Redesigning a minibinder against ErpA

The target is the iron-sulfur cluster insertion protein ErpA from Alphaproteobacteria: MSLAENSTVENGSPAPSTGGRTFGLSESAAKRITRMLTMEEHGETKFMRVAVEGGGCSGFQYDFGFDDEVKEDDHTFVSHGVTVVVDDTSLDLLNGGELDYVEELLGAYFQVTNPNASSSCGCGTSFSI

The starting binder has 82 residues and three helices: DIEELAQKAIDFAYQNIGNNKIAIMDAALNFVERYFDDEVVEEAHDFLRDFFSTISSKGYFDEFKKAFVKFVKEAKEKKKKR

Predicted structure:
């Protein structure tokens, strides 16, 4: 088979290479996301988006939620069979991090672990580098 | 007392995760799953879907907390029907 179709067809992922950057989900987070998607309206077409926004008391805030549209600057990661999407700029700030689902006495919740954060606000929702 | 626990669970999620809709919704669902039966869990799912489908502002948390505590109170009182 000739390579006339050109292996650059992988340009179907037009976002820049991850460059070795990663973002993951713990097994517990992946299981919880799967459950929530089964209860979500049109959940079969949705995925988890994790992003960093400007703002907060330390200059950056984590944001995550369900979305159904992949954009040109998005990177897609699959962990434990679950898809997470992170835009290129957010990935720089989240590199090596993980969305976890933590169980404690009062209940359970999602938490971002970010090795790039040099400090966190006392509110727990913002960080600086 | 169950109402107080519900408020504490939601407040804890807000303090640790912030104003993230999915995280707050999950914390509420997790609470109901823990303390109530499957019928109430299904009612909670409908309550949460309806509440969060109509909000458009980041200032929803106080309103949500009041609504959720009311939901829990009503669920508790239904169990006492005889």
């Amino acid at each position: 088979m000739s390579l006339a179709e050109n292996s650059t067809v992988e340009n179907g992922s037009p976002a820049p290479s991850t460059g070795g950057r990663t973002f993951g989900l713990s097994e517990s987070a992946a299981k919880r996301i799967t459950r929530m998607l089964t209860m979500e309206e049109h959940g079969e077409t949705k995925f988890m988006r994790v992003a960093v926004e400007g703002g907060g008391c330390s200059g950056f805030q984590y944001d995550f939620g369900f979305d159904d549209e992949v954009k040109e600057d998005d990177h897609t990661f699959v962990s434990h069979g679950v898809t997470v999407v992170v835009d290129d700029t957010s990935l720089d700030l989240l590199n090596g991090g993980e969305l976890d689902y933590v169980e404690e006495l009062l209940g359970a919740y999602f938490q971002v672990t970010n090795p790039n954060a040099s400090s966190s606000c006392g509110c727990g929702t913002s960080f600086s580098i | 007392d169950i109402e107080e626990l519900a408020q504490k669970a939601i407040d804890f999620a807000y303090q640790n995760i912030g104003n993230n809709k999915i995280a707050i919704m999950d914390a509420a669902l997790n609470f109901v799953e823990r303390y109530f039966d499957d019928e109430v869990v299904e009612e909670a799912h409908d309550f949460l879907r309806d509440f969060f489908s109509t909000i458009s502002s980041k200032g929803y948390f106080d309103e949500f907390k009041k609504a959720f505590v009311k939901f829990v109170k009503e669920a508790k009182e239904k169990k006492k029907k005889r």

On the target, the site combines a helical face bearing R32, R35, M36 and M39 with strands that present F64, F66, Y101, Y109 and F110, and a loop at L105 and L106. From here on, target residues are labeled as such, and all others belong to the binder. Helix 2 starts with most of the contacts, including salt bridges from D26 and E33 to the target's arginines, while helices 1 and 3 flank it.

Nothing here is measured in a lab: structures and outcomes alike are computed predictions. Each mutant is built on, and compared with, the parent sequence, meaning the best design so far.

Mutant 1. With N16D and E33K, computed binding goes down sharply. N16 in helix 1 only grazes the target, but E33 in helix 2 forms salt bridges with target R32 and R35. The mutant cannot be placed reliably. A lysine facing two arginines is a likely cause, though D16 may contribute. Both substitutions are dropped.

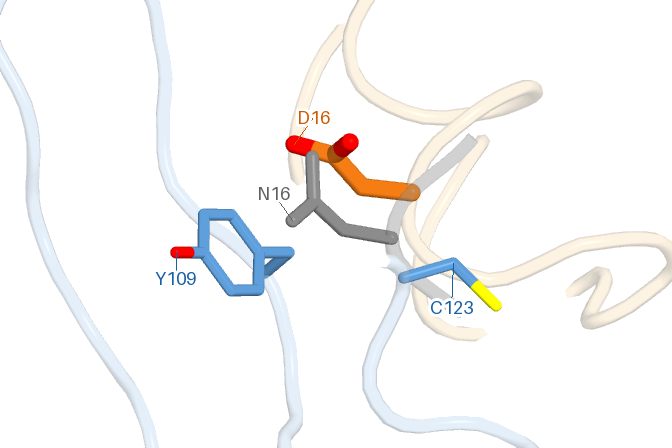
N16D near target Y109 and C123, with the old side chain gray, the new one orange and target residues blue. Each close-up shows one of several predicted models, with close polar atoms joined by dashes; the description keeps to bonds found in a majority of the models.

Mutant 2. N30H and E33Y, both in helix 2, are expected to hurt. In the parent sequence, N30 hydrogen-bonds to the backbone of target A108, but the mutant has no dependable placement. Both mutants so far remove the acid at 33, suggesting that its charge matters, although neither changes it alone. This pair is dropped too.

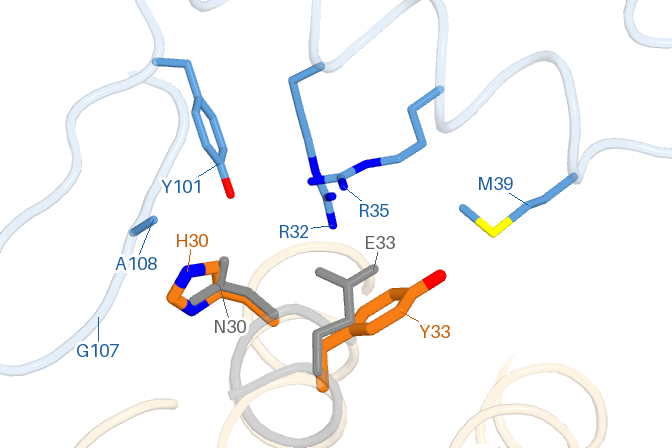
N30H and E33Y with target R32, R35, M39, Y101, G107 and A108.

Mutant 3. L5A and K8E leave computed binding about level. In helix 1, L5 merely brushes target L106 and K8 has no lasting contact. Neither replacement engages the target, so little is lost or gained, and the parent sequence stays.

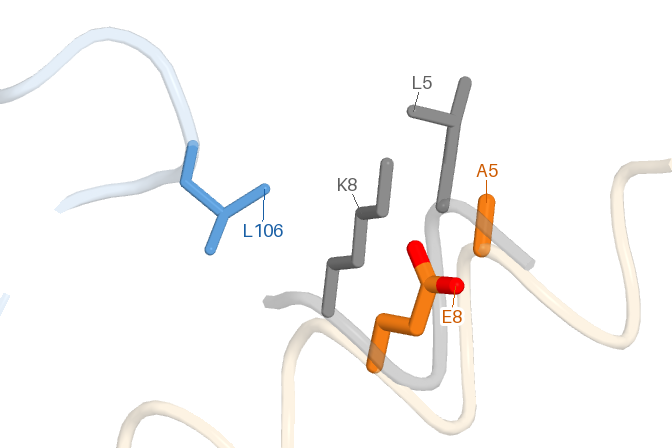
L5A and K8E with target L106.

Mutant 4. Y14F is expected to make little difference. It removes a hydroxyl from a helix 1 position where neither ring holds on to the target. I17 loses its contact with target F64 at no evident cost. The substitution is not kept.

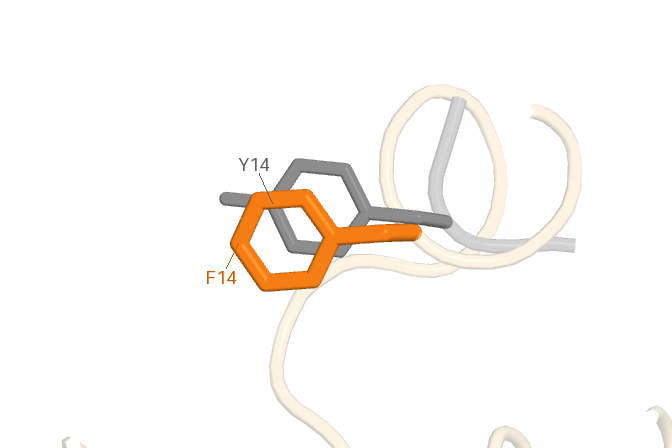
Y14F, with no target residue close enough to draw.

Mutant 5. After F12E and I17R in helix 1, computed binding hardly moves. F12 rests against target Y109, whereas E12 makes no stable contact. I17 touches target F64, Y109 and F110; R17 retains Y109 and hydrogen-bonds to the F110 backbone. That bond may offset the lost hydrophobic packing. Neither substitution is kept.

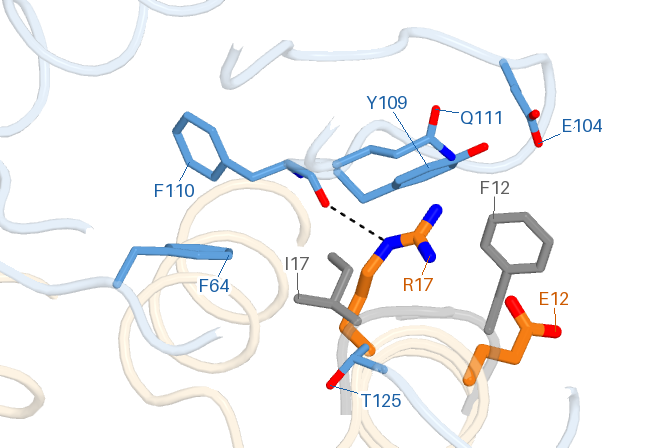
I17R and F12E with target F64, E104, Y109, F110, Q111 and T125.

Mutant 6. N16K sends computed binding up. N16 only skims target residues 123 to 125, while K16 lies against target Y109. Elsewhere, F12 gains target L106 and N30 hydrogen-bonds to target Y101. The benefit may come from this wider adjustment of the fit more than from anything particular to lysine. This becomes the parent sequence.

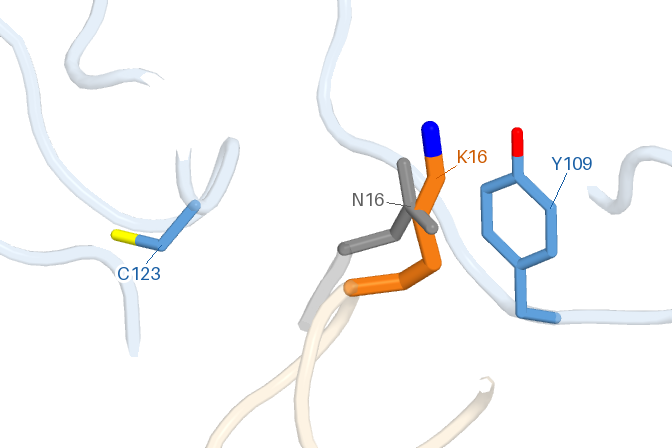
N16K with target Y109 and C123.

Mutant 7. M25N has no clear effect on computed binding. M25 in helix 2 makes only glancing contact with target E40, and the shorter, polar asparagine makes none that lasts. There seems to be little to lose here, and methionine stays.

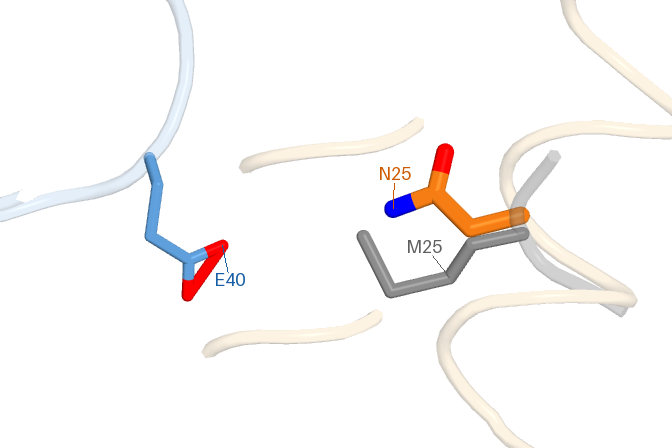
M25N with target E40.

Mutant 8. F12L with H45E is expected to help greatly. In helix 1, L12 keeps the contact with target Y109 and trades target L106 for G107. In helix 3, E45 touches target M39 as histidine did, and adds a salt bridge to target R35. L29 also shifts from target M39 to R35, and R49 reaches target M39. Another acid beside the basic helix is an attractive explanation, but the smaller leucine may also fit better. Both enter the parent sequence.

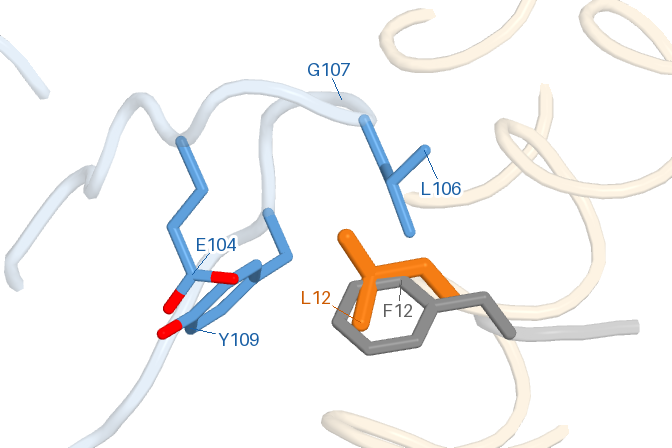
F12L with target E104, L106, G107 and Y109.

Mutant 9. A23V and E45N bring computed binding down steeply. In helix 2, V23 presses on target F64, which alanine only grazed, while I22 loses that contact. N45 still touches target M39 but, being neutral, gives up the salt bridge to target R35. The lost charge pair may be responsible, as may crowding by the branched valine. Both are discarded.

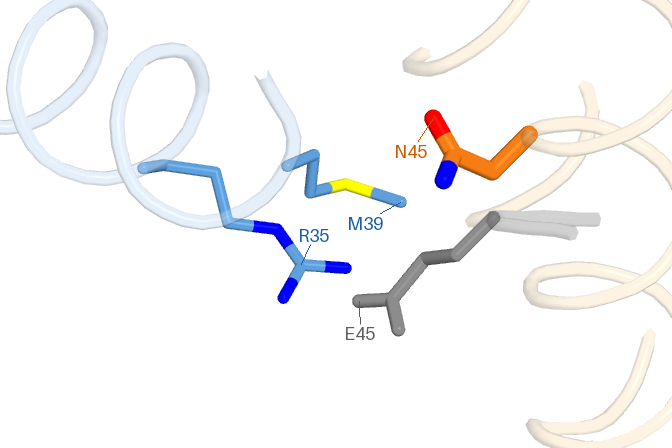
E45N with target R35 and M39.

Mutant 10. N30S is predicted to be roughly neutral. The shorter serine loses the hydrogen bond from helix 2 to target Y101, and R34 loses a salt bridge to target E103. Neither interaction appears essential. The parent sequence is unchanged.

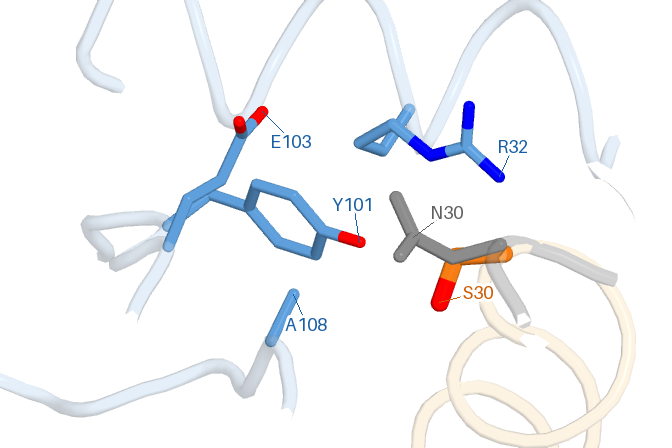
N30S with target R32, Y101, E103 and A108.

Mutant 11. For L29A with R49M, computed binding goes down. L29 in helix 2 sits against target R35 and M36, whereas alanine scarcely reaches target R32. In helix 3, M49 preserves the contact that arginine made with target M39. Lost packing at 29 seems the likelier cause, though removing the charge at 49 could also matter. Neither is retained.

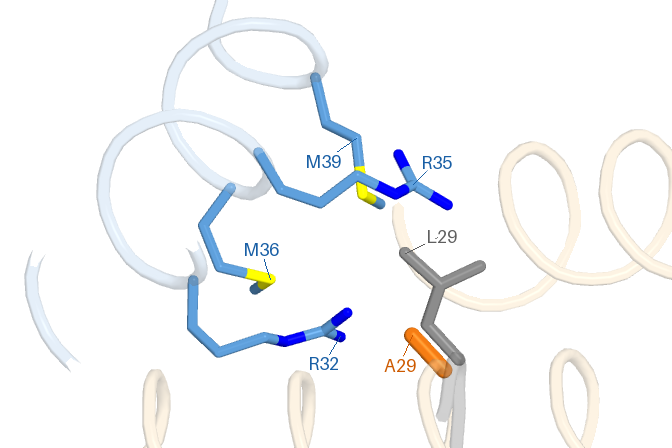
L29A with target R32, R35, M36 and M39.

Mutant 12. L12F and K16R together are expected to hurt. Both helix 1 positions still touch target Y109, and F12 swaps target G107 for L106. Farther away, I22, D26 and R49 each lose a contact. The two larger side chains may nudge the binder out of its fit, but their effects cannot be separated. L12 and K16 stay.

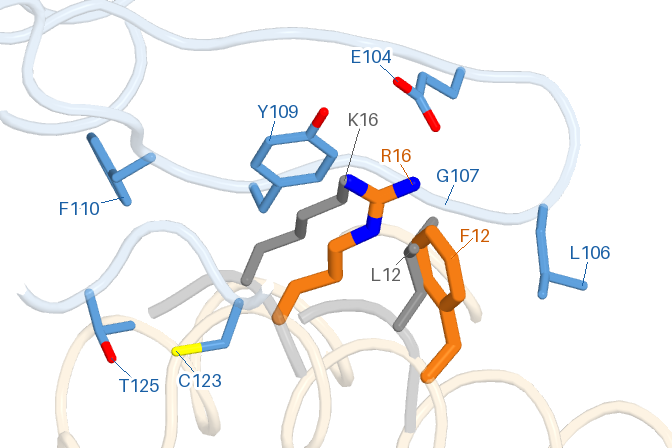
K16R and L12F with target E104, L106, G107, Y109, F110, C123 and T125.

Mutant 13. With K16A, computed binding holds steady. Alanine touches target Y109 just as lysine does, which suggests that neither the long chain nor the positive charge is needed in this parent sequence. The substitution is not adopted.

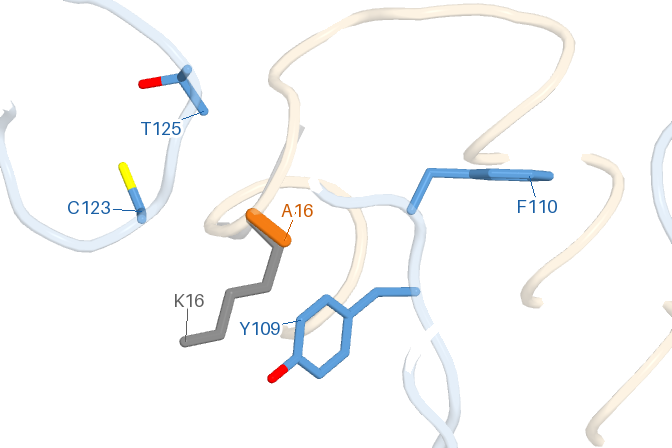
K16A with target Y109, F110, C123 and T125.

Mutant 14. L29M is expected neither to help nor to hurt. Leucine contacts target R35 and M36, while methionine contacts target M36 and M39. Either sizeable nonpolar side chain seems able to cover this part of the target's helix. Leucine remains.

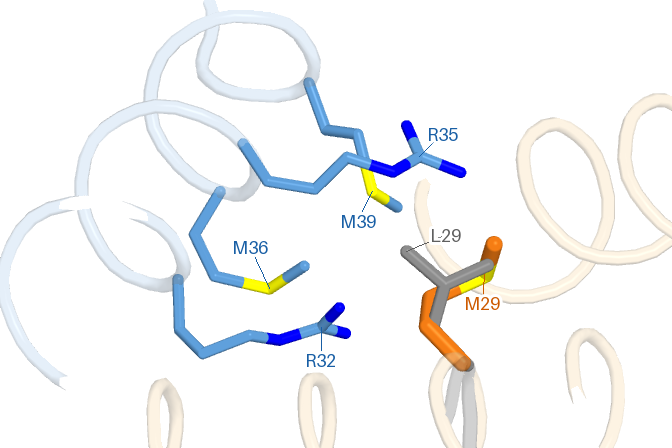
L29M with target R32, R35, M36 and M39.

Mutant 15. When I17S is combined with N30W, computed binding goes up. In helix 1, serine exchanges isoleucine's packing on target F64 for a hydrogen bond to the target F110 backbone. In helix 2, W30 gives up asparagine's bond to target Y101, but bonds to target E103 and lies across target L106, G107 and A108. R34 loses its links to target E103 and E104. Tryptophan offers both a broad ring and a hydrogen-bond donor, which plausibly suits this stretch, though S17 may share the credit. Both are carried forward.

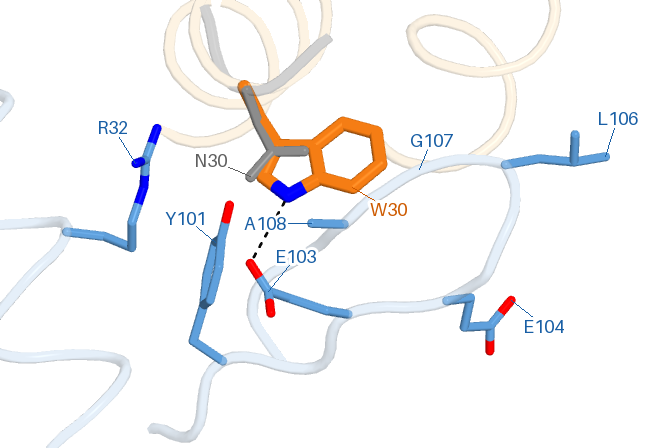
N30W with target R32, Y101, E103, E104, L106, G107 and A108.

Mutant 16. K16N leaves computed binding much as it is. The restored asparagine now touches target Y109, as lysine does. The contacts do not fully explain why lysine helped earlier; the intervening substitutions may hold helix 1 in place without it. The parent sequence keeps K16.

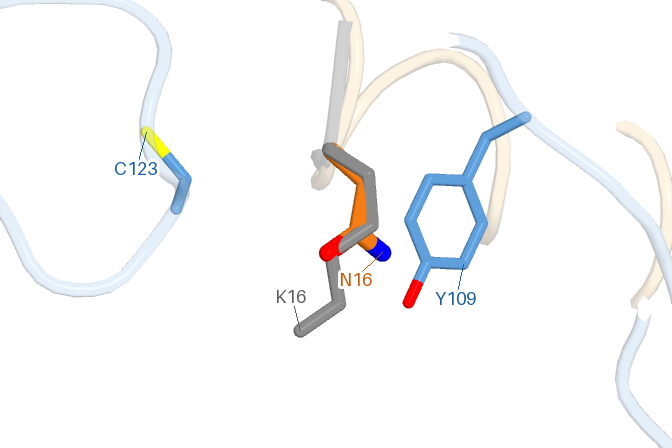
K16N with target Y109 and C123.

The best design comes from mutant 15 and carries F12L, N16K, I17S, N30W and H45E. Its interface is confidently modelled, and its predicted binding is far above that of the start: DIEELAQKAIDLAYQKSGNNKIAIMDAALWFVERYFDDEVVEEAEDFLRDFFSTISSKGYFDEFKKAFVKFVKEAKEKKKKR

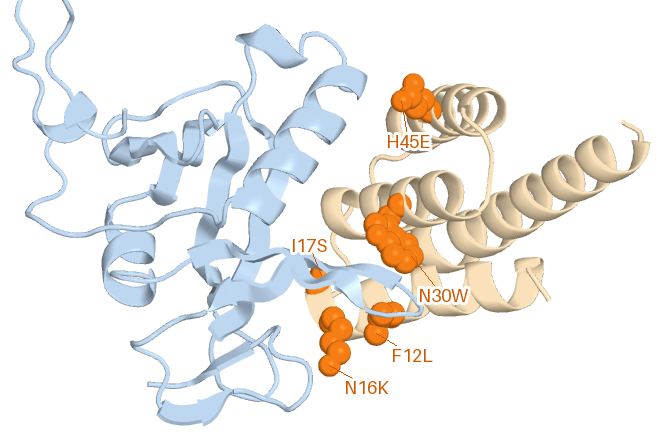
The final complex, with the target pale blue, the binder pale orange and side chains that differ from the start as orange spheres.

Against ErpA, the predictions favor acids facing target R32 and R35, supplied by D26, E33 and E45, with leucine or methionine at 29 against the same helix. They also favor designs with tryptophan at 30 over target L106 to A108, leucine at 12 beside target Y109, and serine at 17 bonding to the target F110 backbone, though each arrived with a second substitution. N20 hydrogen-bonds to target D63 and the F64 backbone, and I22 packs around target F64 and F66, but these two and D26 were never varied. Position 16 accepts lysine, alanine or asparagine in the improved designs, and the changes tried at 5, 8, 14 and 25 matter little. On the evidence of paired substitutions, the predictions argue against removing the acid at 33 or 45, shrinking 29 to alanine, or enlarging 12 and 16 together.